# Reading a Two-Helix Interface on 6-Carboxy-5,6,7,8-tetrahydropterin Synthase

## The surface the binder covers

The target is 6-carboxy-5,6,7,8-tetrahydropterin synthase from Phycisphaerae, an enzyme of a family known for its part in making queuosine. The patch in question combines strand residues (Cys19 to Ala21 and His35 to Asn38) with loop residues (Glu32 to Val34 and His74 to His77), and has the helix residue Glu80 at its edge. It is rich in histidine and mixes small nonpolar spots with polar ones.

Target sequence: MRLQRDVMPFQIASVRKFCAAHALKLYDGSMEPVHGHNWRVQVRVSADKLDAIGVVMDFHELEHLIDQLVVPWHNRHLNECPPFTTELNPTAENVAFHIGRSLKLPSGVTLLSVEVWETDENSALFEL

The binder is a 64-residue miniprotein that meets this patch with two helices, helix 1 and helix 3.

Starting design: SSVENARAYVAILVAEVLYEGSGDKSLDGLRELAAEIFREYGLSEEAFEDYWPEFERDYDRFYR

Predicted structure:
Amino acid sequence: MRLQRDVMPFQIASVRKFCAAHALKLYDGSMEPVHGHNWRVQVRVSADKLDAIGVVMDFHELEHLIDQLVVPWHNRHLNECPPFTTELNPTAENVAFHIGRSLKLPSGVTLLSVEVWETDENSALFEL
Amino acid sequence: SSVENARAYVAILVAEVLYEGSGDKSLDGLRELAAEIFREYGLSEEAFEDYWPEFERDYDRFYR
Repeated sequence: MRLQRDVMPFQIASVRKFCAAHALKLYDGSMEPVHGHNWRVQVRVSADKLDAIGVVMDFHELEHLIDQLVVPWHNRHLNECPPFTTELNPTAENVAFHIGRSLKLPSGVTLLSVEVWETDENSALFEL
Repeated sequence: SSVENARAYVAILVAEVLYEGSGDKSLDGLRELAAEIFREYGLSEEAFEDYWPEFERDYDRFYR
């Protein structure tokens, strides 16, 4: 007799936006011109089974967890914000990585990816 | 410095104008916004005139 299992992963995603300036350190050690982006951040998470009301987690909670990381960057020069006050270049890849490493998701919820857009056309993806 | 802070603030506000769809998105409108920011930071007209061609040259690359 086979037990029916809730083994199909359920996924949700939330998109948050913030506006920030940055400037990358170039290969020769000089800084590129400072410029701004309307950044989009998509966090995708999964669970093996739904909770008591049929969700992976509350969307508002997911939004809040992301906002705790990105709101301090909003209307700021990223190079002056942790973790970019170090030698870490504030690239879209490093933004995605920092968010993914820093999220503290509820028990039973697994991070799948963080995708970060600098523009509507260009993104970086951090995947576990 | 005041100049570097003004440049970062221009970069932020230009991105907000382009994203939100409010305000004058033309380069003339963005120039007026940037000039006002430089004045708010107490920077000279000469400092702005040195800056603006650099912004304009790079605009399509960084804000598209």

In helix 1, the binder's Ala8 lies against the target's His77, Ala11 against His35, Ile12 against Ala21, Asn75 and Arg76, and Ala15 against Gly36 and His37. The backbone of Ala15 also hydrogen-bonds to Asn38. Glu16 sits on Cys19, and Tyr19 reaches Lys17 and Asn38. From helix 3, Phe62 covers Pro33 and His35, while Tyr63 packs against His35 and Gly36. No laboratory test stands behind these pages: the structures and the effects on binding are all a model's predictions.

## Helix 1 across the strands

Step 1 makes two swaps in the starting design: glutamate 4 to lysine and alanine 8 to leucine. Glu4 has no steady contact with the target, while Ala8 packs on the target's His77. The result is a large predicted loss, and the starting design remains the best design so far. The model no longer settles on a placement for the binder, so there are no new contacts to read. One possible reason is that leucine is too bulky for the space alanine fills, though the lysine swap may share the blame.

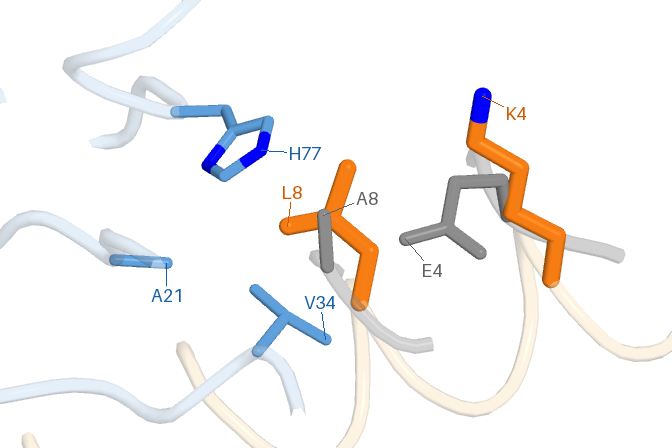
Alanine 8 to leucine and glutamate 4 to lysine, with the old side chains gray, the new ones orange, and the target's Ala21, Val34 and His77 blue. Here and below, any dashes link polar atoms that lie close in one sampled model; the text follows the consensus of the predictions, so the two can differ.

Step 2 swaps tyrosine 19 to threonine and tyrosine 63 to serine. Tyr19 hydrogen-bonds to the target's Lys17 and packs on Lys17 and Asn38; Tyr63 packs on His35 and Gly36, and its side chain hydrogen-bonds to the backbone of Gly36. The pair scores far below the best design so far and is set aside. Again the modelled complex has no dependable arrangement. Serine is much smaller than tyrosine and has no ring, so lost contact at position 63 probably contributes, but the two swaps cannot be separated.

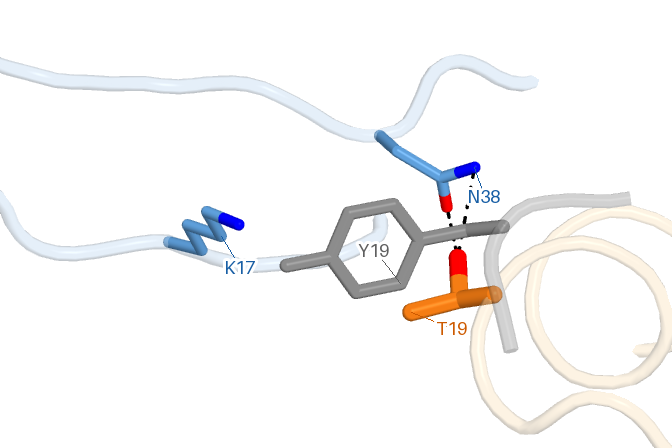
Tyrosine 19 to threonine, shown with the target's Lys17 and Asn38.

Step 3 swaps arginine 7 to asparagine and glutamate 16 to methionine. Arg7 lightly brushes the target's Pro33 and Val34, and Glu16 packs on Cys19. By the score this version is greatly inferior, so the starting design still stands. The binder's position is too uncertain to compare contacts. Both swaps remove a charged group, which may matter on so polar a surface, but nothing here shows which one does the harm.

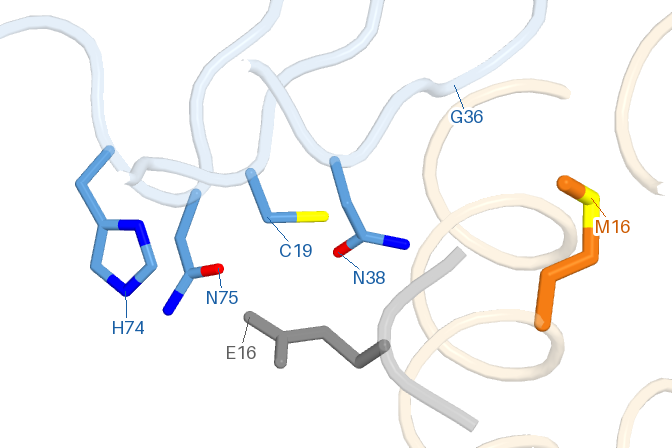
Glutamate 16 to methionine, laid onto the earlier design's pose, with the target's Cys19, Gly36, Asn38, His74 and Asn75.

## Helix 3 beside Pro33

Step 4 makes a single swap, aspartate 58 to asparagine. Asp58 makes slight contact with the target's Pro33. The modelled interface improves, and asparagine 58 is carried forward in a new best design so far. Asn58 itself touches Pro33 as lightly as before. The changes lie around it: Ala11 now also packs on Val34, Glu54 packs on Pro33, and Arg61 forms a salt bridge with the target's Glu32. Removing a negative charge close to that glutamate may ease repulsion, an inference that suits the new salt bridge.

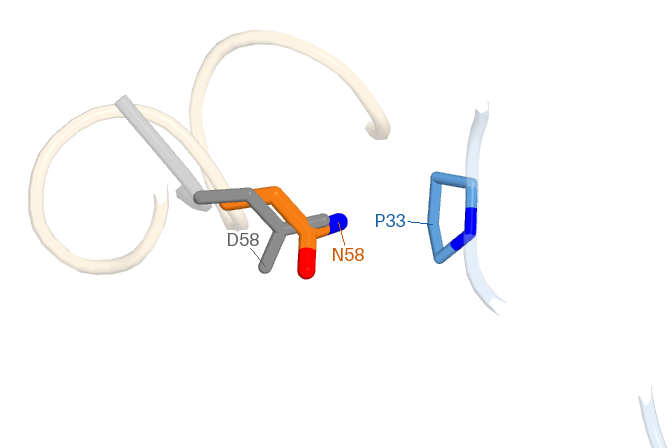
Aspartate 58 to asparagine, shown with the target's Pro33.

Step 5 swaps glutamate 56 to glutamine and phenylalanine 62 to arginine. Glu56 has no lasting contact with the target; Phe62 packs on Glu32, Pro33 and His35. Affinity is expected to fall sharply, and the best design so far is unchanged. The model finds no reliable placement. Arginine brings a positive charge near the target's Glu32 but gives up the aromatic ring that covered Pro33 and His35, and that loss is the likelier problem, with the glutamine swap not ruled out.

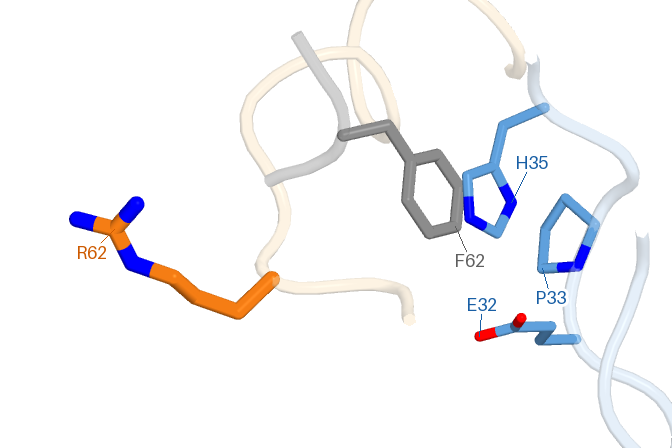
Phenylalanine 62 to arginine, laid onto the earlier design's pose, with the target's Glu32, Pro33 and His35.

## The small side chains of helix 1

Step 6 tests alanine 11 to asparagine by itself. Ala11 packs on the target's Val34 and His35. The swap brings a large predicted loss, so alanine stays. No trustworthy pose remains to explain it. Asparagine is larger and more polar than alanine, and perhaps this version of the interface cannot accommodate it.

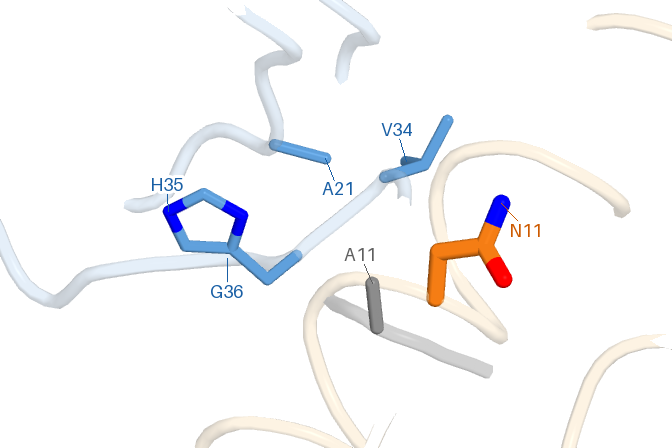
Alanine 11 to asparagine, shown with the target's Ala21, Val34, His35 and Gly36.

Step 7 swaps isoleucine 12 to tyrosine and alanine 15 to serine. Ile12 packs on the target's Ala20, Ala21, Asn75 and Arg76. Ala15 packs on Gly36 and His37, while its backbone hydrogen-bonds to Asn38. The double swap scores far below the best design so far, which is kept. The binder loses its defined position in the model. Tyrosine is bulkier than isoleucine and may not fit among those four residues; the contribution of serine 15 is unknown.

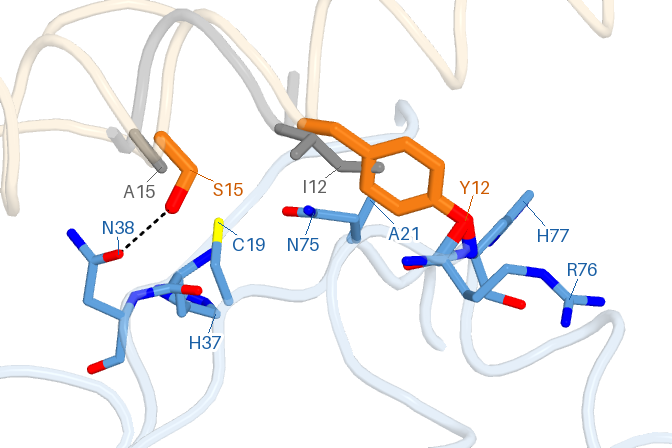
Isoleucine 12 to tyrosine and alanine 15 to serine, shown with the target's Cys19, Ala21, His37, Asn38, Asn75, Arg76 and His77.

## Helix 3 near Glu32

Step 8 swaps serine 22 to threonine and asparagine 58 back to aspartate. Ser22, in a loop, has no steady contact with the target, and Asn58 grazes Pro33. The modelled interface deteriorates badly, and asparagine 58 is retained. No clear pose emerges. The returning negative charge agrees in direction with step 4, but the starting design carried the same aspartate and still had a well-defined interface, so charge alone does not explain so large a drop.

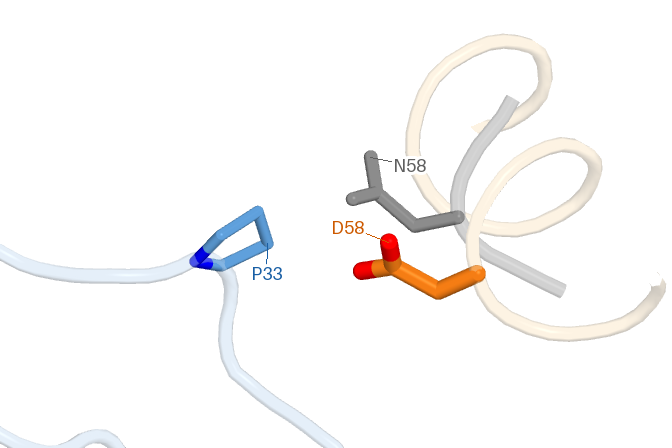
Asparagine 58 to aspartate, laid onto the earlier design's pose, with the target's Pro33.

Step 9 swaps asparagine 58 to glutamine and phenylalanine 62 to tyrosine. Asn58 touches Pro33 lightly, and Phe62 packs on Glu32, Pro33 and His35. This pair is far inferior by the score and goes no further. Yet the local contacts look fuller: Gln58 packs on Pro33, and Tyr62 keeps all three of its neighbors and adds a hydrogen bond to the target's Glu32. Elsewhere, Glu54 loses Pro33 and Arg61 loses its salt bridge with Glu32. Losing that pairing of opposite charges may be part of the cost.

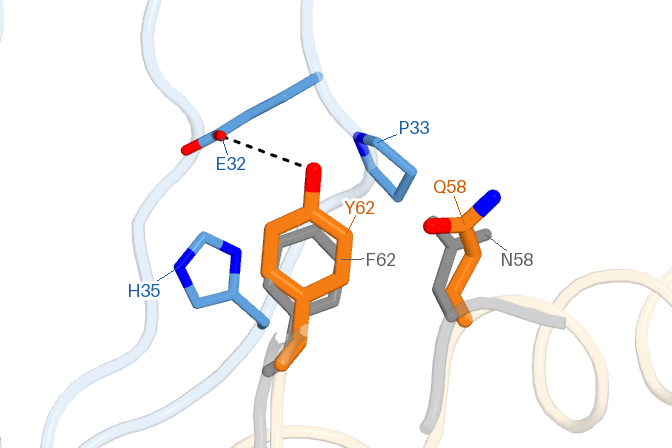
Phenylalanine 62 to tyrosine and asparagine 58 to glutamine, shown with the target's Glu32, Pro33 and His35.

## The end of helix 1 near Lys17 and Asn38

Step 10 swaps arginine 7 to lysine and tyrosine 19 to aspartate. Arg7 brushes Pro33 and Val34; Tyr19 hydrogen-bonds to the target's Lys17 and packs on Asn38. Together the swaps give a predicted gain, and both are carried forward. Lys7 still meets Val34 lightly, and Asp19 still packs on Asn38, but the hydrogen bond to Lys17 is gone. The contacts therefore do not account for the gain. A negative aspartate in the neighborhood of a positive lysine may help through charge, though no direct pairing appears.

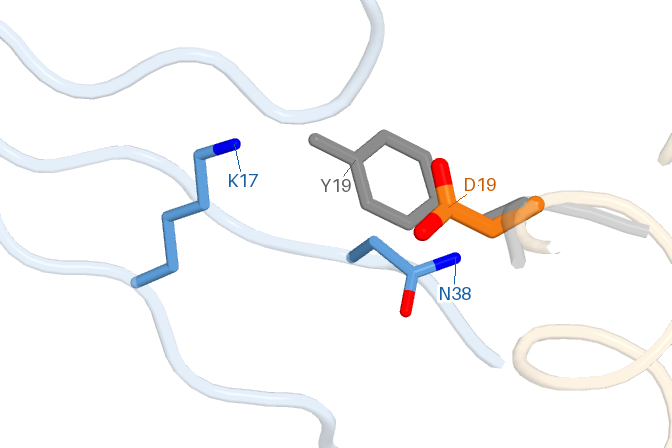
Tyrosine 19 to aspartate, shown with the target's Lys17 and Asn38.

Step 11 swaps glutamate 16 to methionine and tyrosine 63 to serine. Glu16 packs on Cys19; Tyr63 packs on His35, and its side chain hydrogen-bonds to the backbone of Gly36. A severe predicted loss follows, leaving the best design so far as it was. Met16 still packs on Cys19, but Ser63 has no steady contact with the target. Ile12 also loses Ala20, and Phe62 loses Glu32. The short serine probably cannot replace what tyrosine 63 provided, although methionine 16 may also count against the pair.

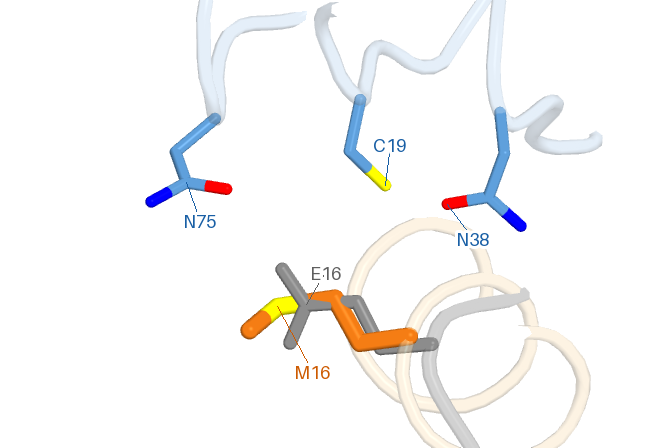
Glutamate 16 to methionine, shown with the target's Cys19, Asn38 and Asn75.

## The middle of helix 1

Step 12 swaps alanine 11 to asparagine and glutamate 16 to glutamine. Ala11 packs on Val34 and His35, and Glu16 on Cys19. This version scores above the best design so far and replaces it, with both swaps carried forward. The side chain of Asn11 hydrogen-bonds to the backbone of Val34 and still packs on His35; Gln16 keeps Cys19 and gains a hydrogen bond to Asn75. Phe62 loses Glu32, and Tyr63 loses its packing on His35. The new polar contacts plausibly outweigh those losses. Asparagine 11 failed alone in step 6, but other residues have changed since, so glutamine 16 cannot be given the credit.

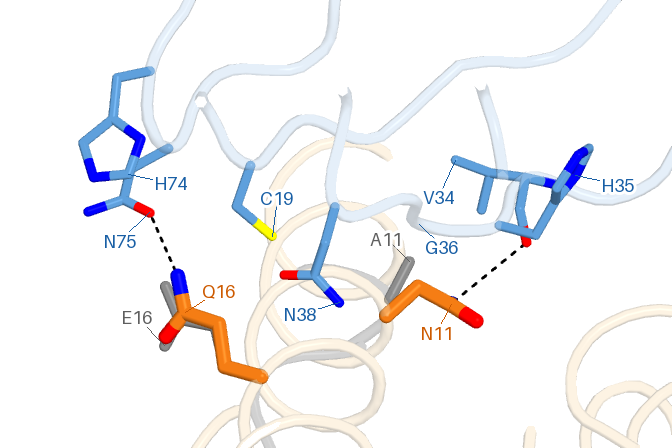
Alanine 11 to asparagine and glutamate 16 to glutamine, shown with the target's Cys19, Val34, His35, Gly36, Asn38, His74 and Asn75.

Step 13 swaps lysine 7 to arginine and isoleucine 12 to alanine. Lys7 now packs on Val34, and Ile12 on Ala20, Ala21, Asn75 and Arg76. Predicted affinity drops heavily, and the swaps are dropped. The complex is left without a clear modelled pose. Alanine has much less nonpolar surface than isoleucine, a likely weakness here, while arginine at least preserves the positive charge at position 7.

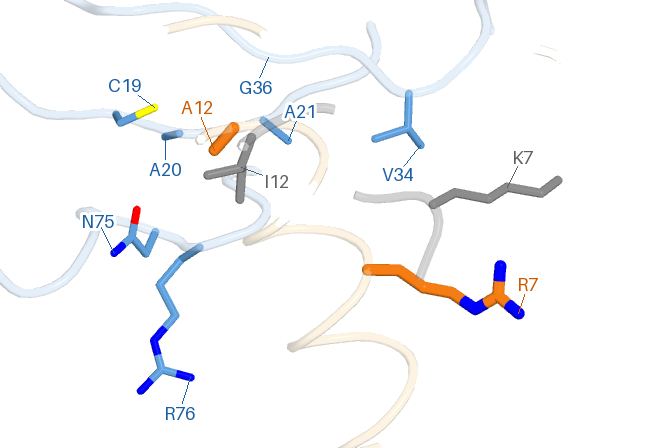
Isoleucine 12 to alanine and lysine 7 to arginine, shown with the target's Cys19, Ala20, Ala21, Val34, Gly36, Asn75 and Arg76.

Step 14 swaps isoleucine 12 to tyrosine and alanine 15 to asparagine. Ile12 has the same four neighbors, and Ala15 packs on Gly36 and His37 with its backbone hydrogen-bonded to Asn38. The outcome is far inferior to the best design so far, which is retained. Once more, no firm placement can be read. Both new side chains are larger than the old ones, so crowding is a reasonable suspicion.

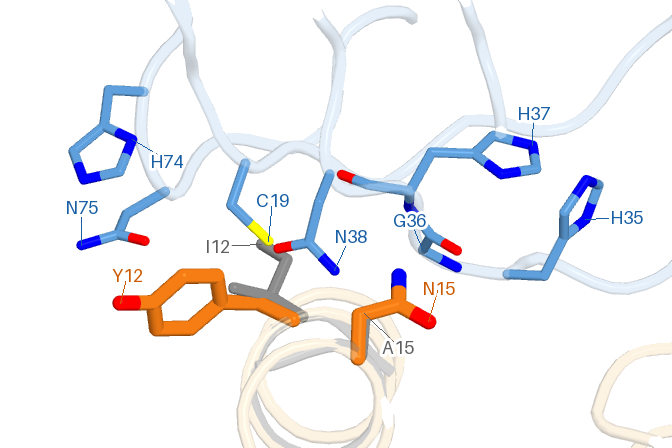
Isoleucine 12 to tyrosine and alanine 15 to asparagine, laid onto the earlier design's pose, with the target's Cys19, His35, Gly36, His37, Asn38, His74 and Asn75.

## The edge near Glu80

Step 15 swaps asparagine 5 to arginine and lysine 7 to tyrosine. Asn5 sits at the margin, lightly touching the target's Glu80, and Lys7 packs on Val34. The model predicts a plain loss, smaller than the collapses seen earlier, and neither swap is kept. Arg5 touches Glu80 no more firmly than asparagine did, and Tyr7 has a looser hold on Val34, though Tyr63 regains His35. The weaker contact at position 7 may explain part of the loss.

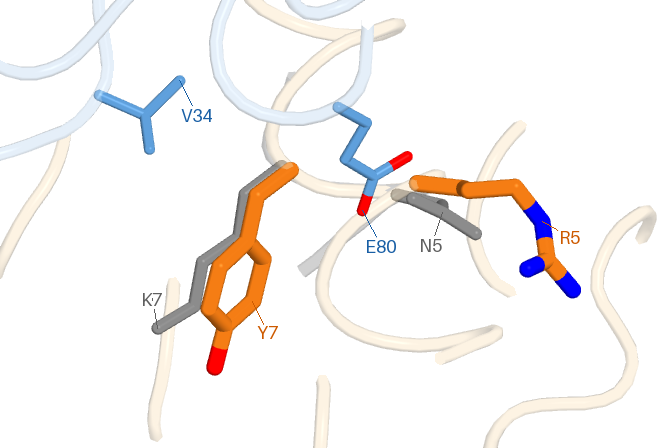
Asparagine 5 to arginine and lysine 7 to tyrosine, shown with the target's Val34 and Glu80.

Step 16 swaps asparagine 5 to lysine alone. Asn5 has the same light touch on Glu80. The score is essentially level, so the best design so far keeps asparagine. Lys5 does form a salt bridge with Glu80, as opposite charges can. Any benefit from it is perhaps offset by the cost of drawing both charged groups away from water.

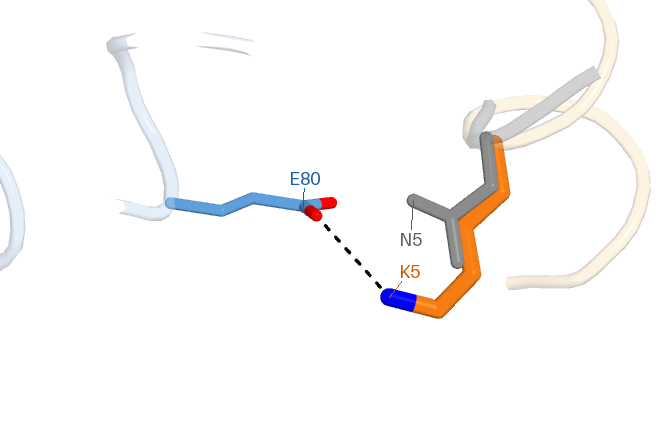
Asparagine 5 to lysine, shown with the target's Glu80.

## From Val34 to Cys19 and Pro33

Step 17 swaps asparagine 11 to glutamate and glutamine 16 to histidine. The side chain of Asn11 hydrogen-bonds to the backbone of Val34 and packs on His35; Gln16 packs on Cys19 and hydrogen-bonds to Asn75. The pair is expected to reduce affinity greatly and is not adopted. His16 retains both of its partner's contacts, and Glu11 packs on Val34 and His35 but lacks the hydrogen bond. That missing bond, or the added negative charge, may be to blame.

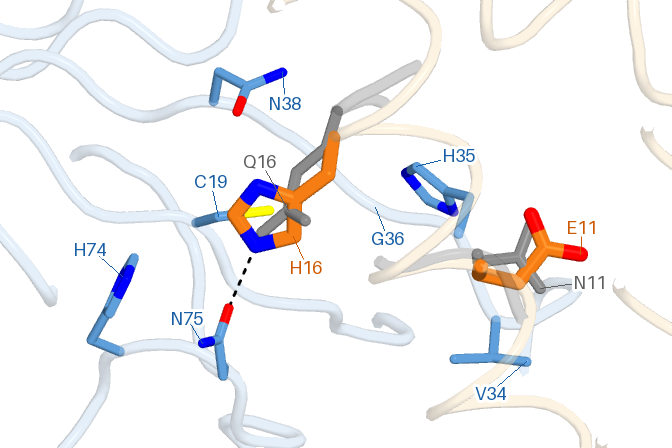
Glutamine 16 to histidine and asparagine 11 to glutamate, shown with the target's Cys19, Val34, His35, Gly36, Asn38, His74 and Asn75.

Step 18 swaps glutamine 16 to serine and asparagine 58 to isoleucine. Gln16 has the contacts just described, and Asn58 packs on Pro33. The score falls far below that of the best design so far, which is left unaltered. Ser16 only grazes Cys19 and Asn38 and loses the hydrogen bond to Asn75, while Ile58 still packs on Pro33. Ala15 loses His37, and Phe62 loses Pro33. Serine is probably too short to do the work of glutamine, but isoleucine 58 may add to the damage.

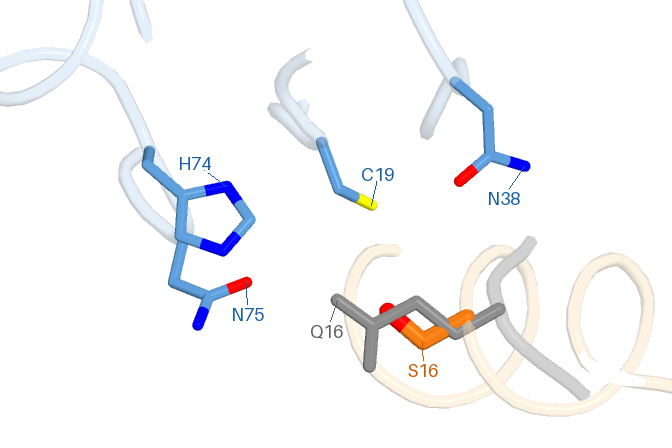
Glutamine 16 to serine, shown with the target's Cys19, Asn38, His74 and Asn75.

## The overall best design

The overall best is the design reached at step 12. It differs from the start at five positions: lysine 7, asparagine 11, glutamine 16, aspartate 19 and asparagine 58. By the score it is far superior to the starting design, and the model places it with confidence.

Final design: SSVENAKAYVNILVAQVLDEGSGDKSLDGLRELAAEIFREYGLSEEAFEDYWPEFERNYDRFYR

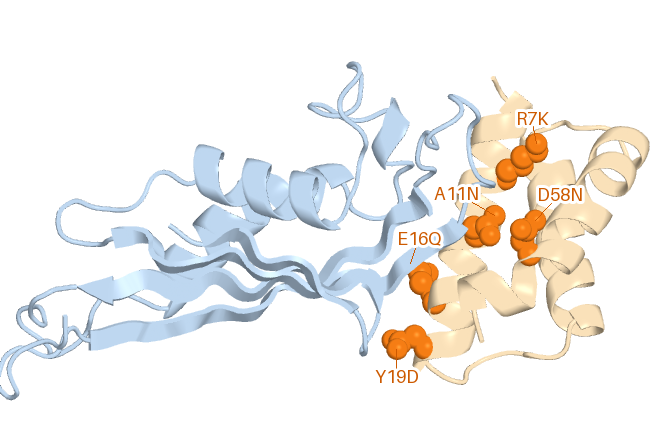
The whole final complex, with the target pale blue, the binder pale orange, and the side chains that differ from the start as orange spheres.

## What this target wants from a binder

The predictions favor a helix 1 that lies close to the strands. Small alanines at positions 8 and 15 suit His77, Gly36 and His37, and every larger replacement tried there fell, though always beside another swap. Position 12 favors isoleucine: tyrosine and alanine both fared badly, also in pairs, which hints at a nonpolar side chain of middling size.

Around this core, the predictions favor uncharged polar side chains that can hydrogen-bond. Asparagine 11 and glutamine 16 do so with Val34 and Asn75, but they succeeded together, and asparagine 11 failed alone in an earlier version. At position 16, methionine, histidine and serine all belonged to losing pairs, so keeping a contact is no guarantee. Lysine 7 and aspartate 19 also arrived together, so their separate worth is unknown.

On helix 3, the predictions favor aromatic residues at 62 and 63, over Pro33 and His35 and at the backbone of Gly36. Asparagine at 58 has the clearest support, since it gained as a single swap, and Arg61 can then pair with Glu32. What to avoid, with due doubt where swaps were paired, is bulk at the alanines, short side chains at 16 and 63, and negative charge at 58. A new salt bridge at the edge, as with Glu80, is not by itself expected to enhance affinity.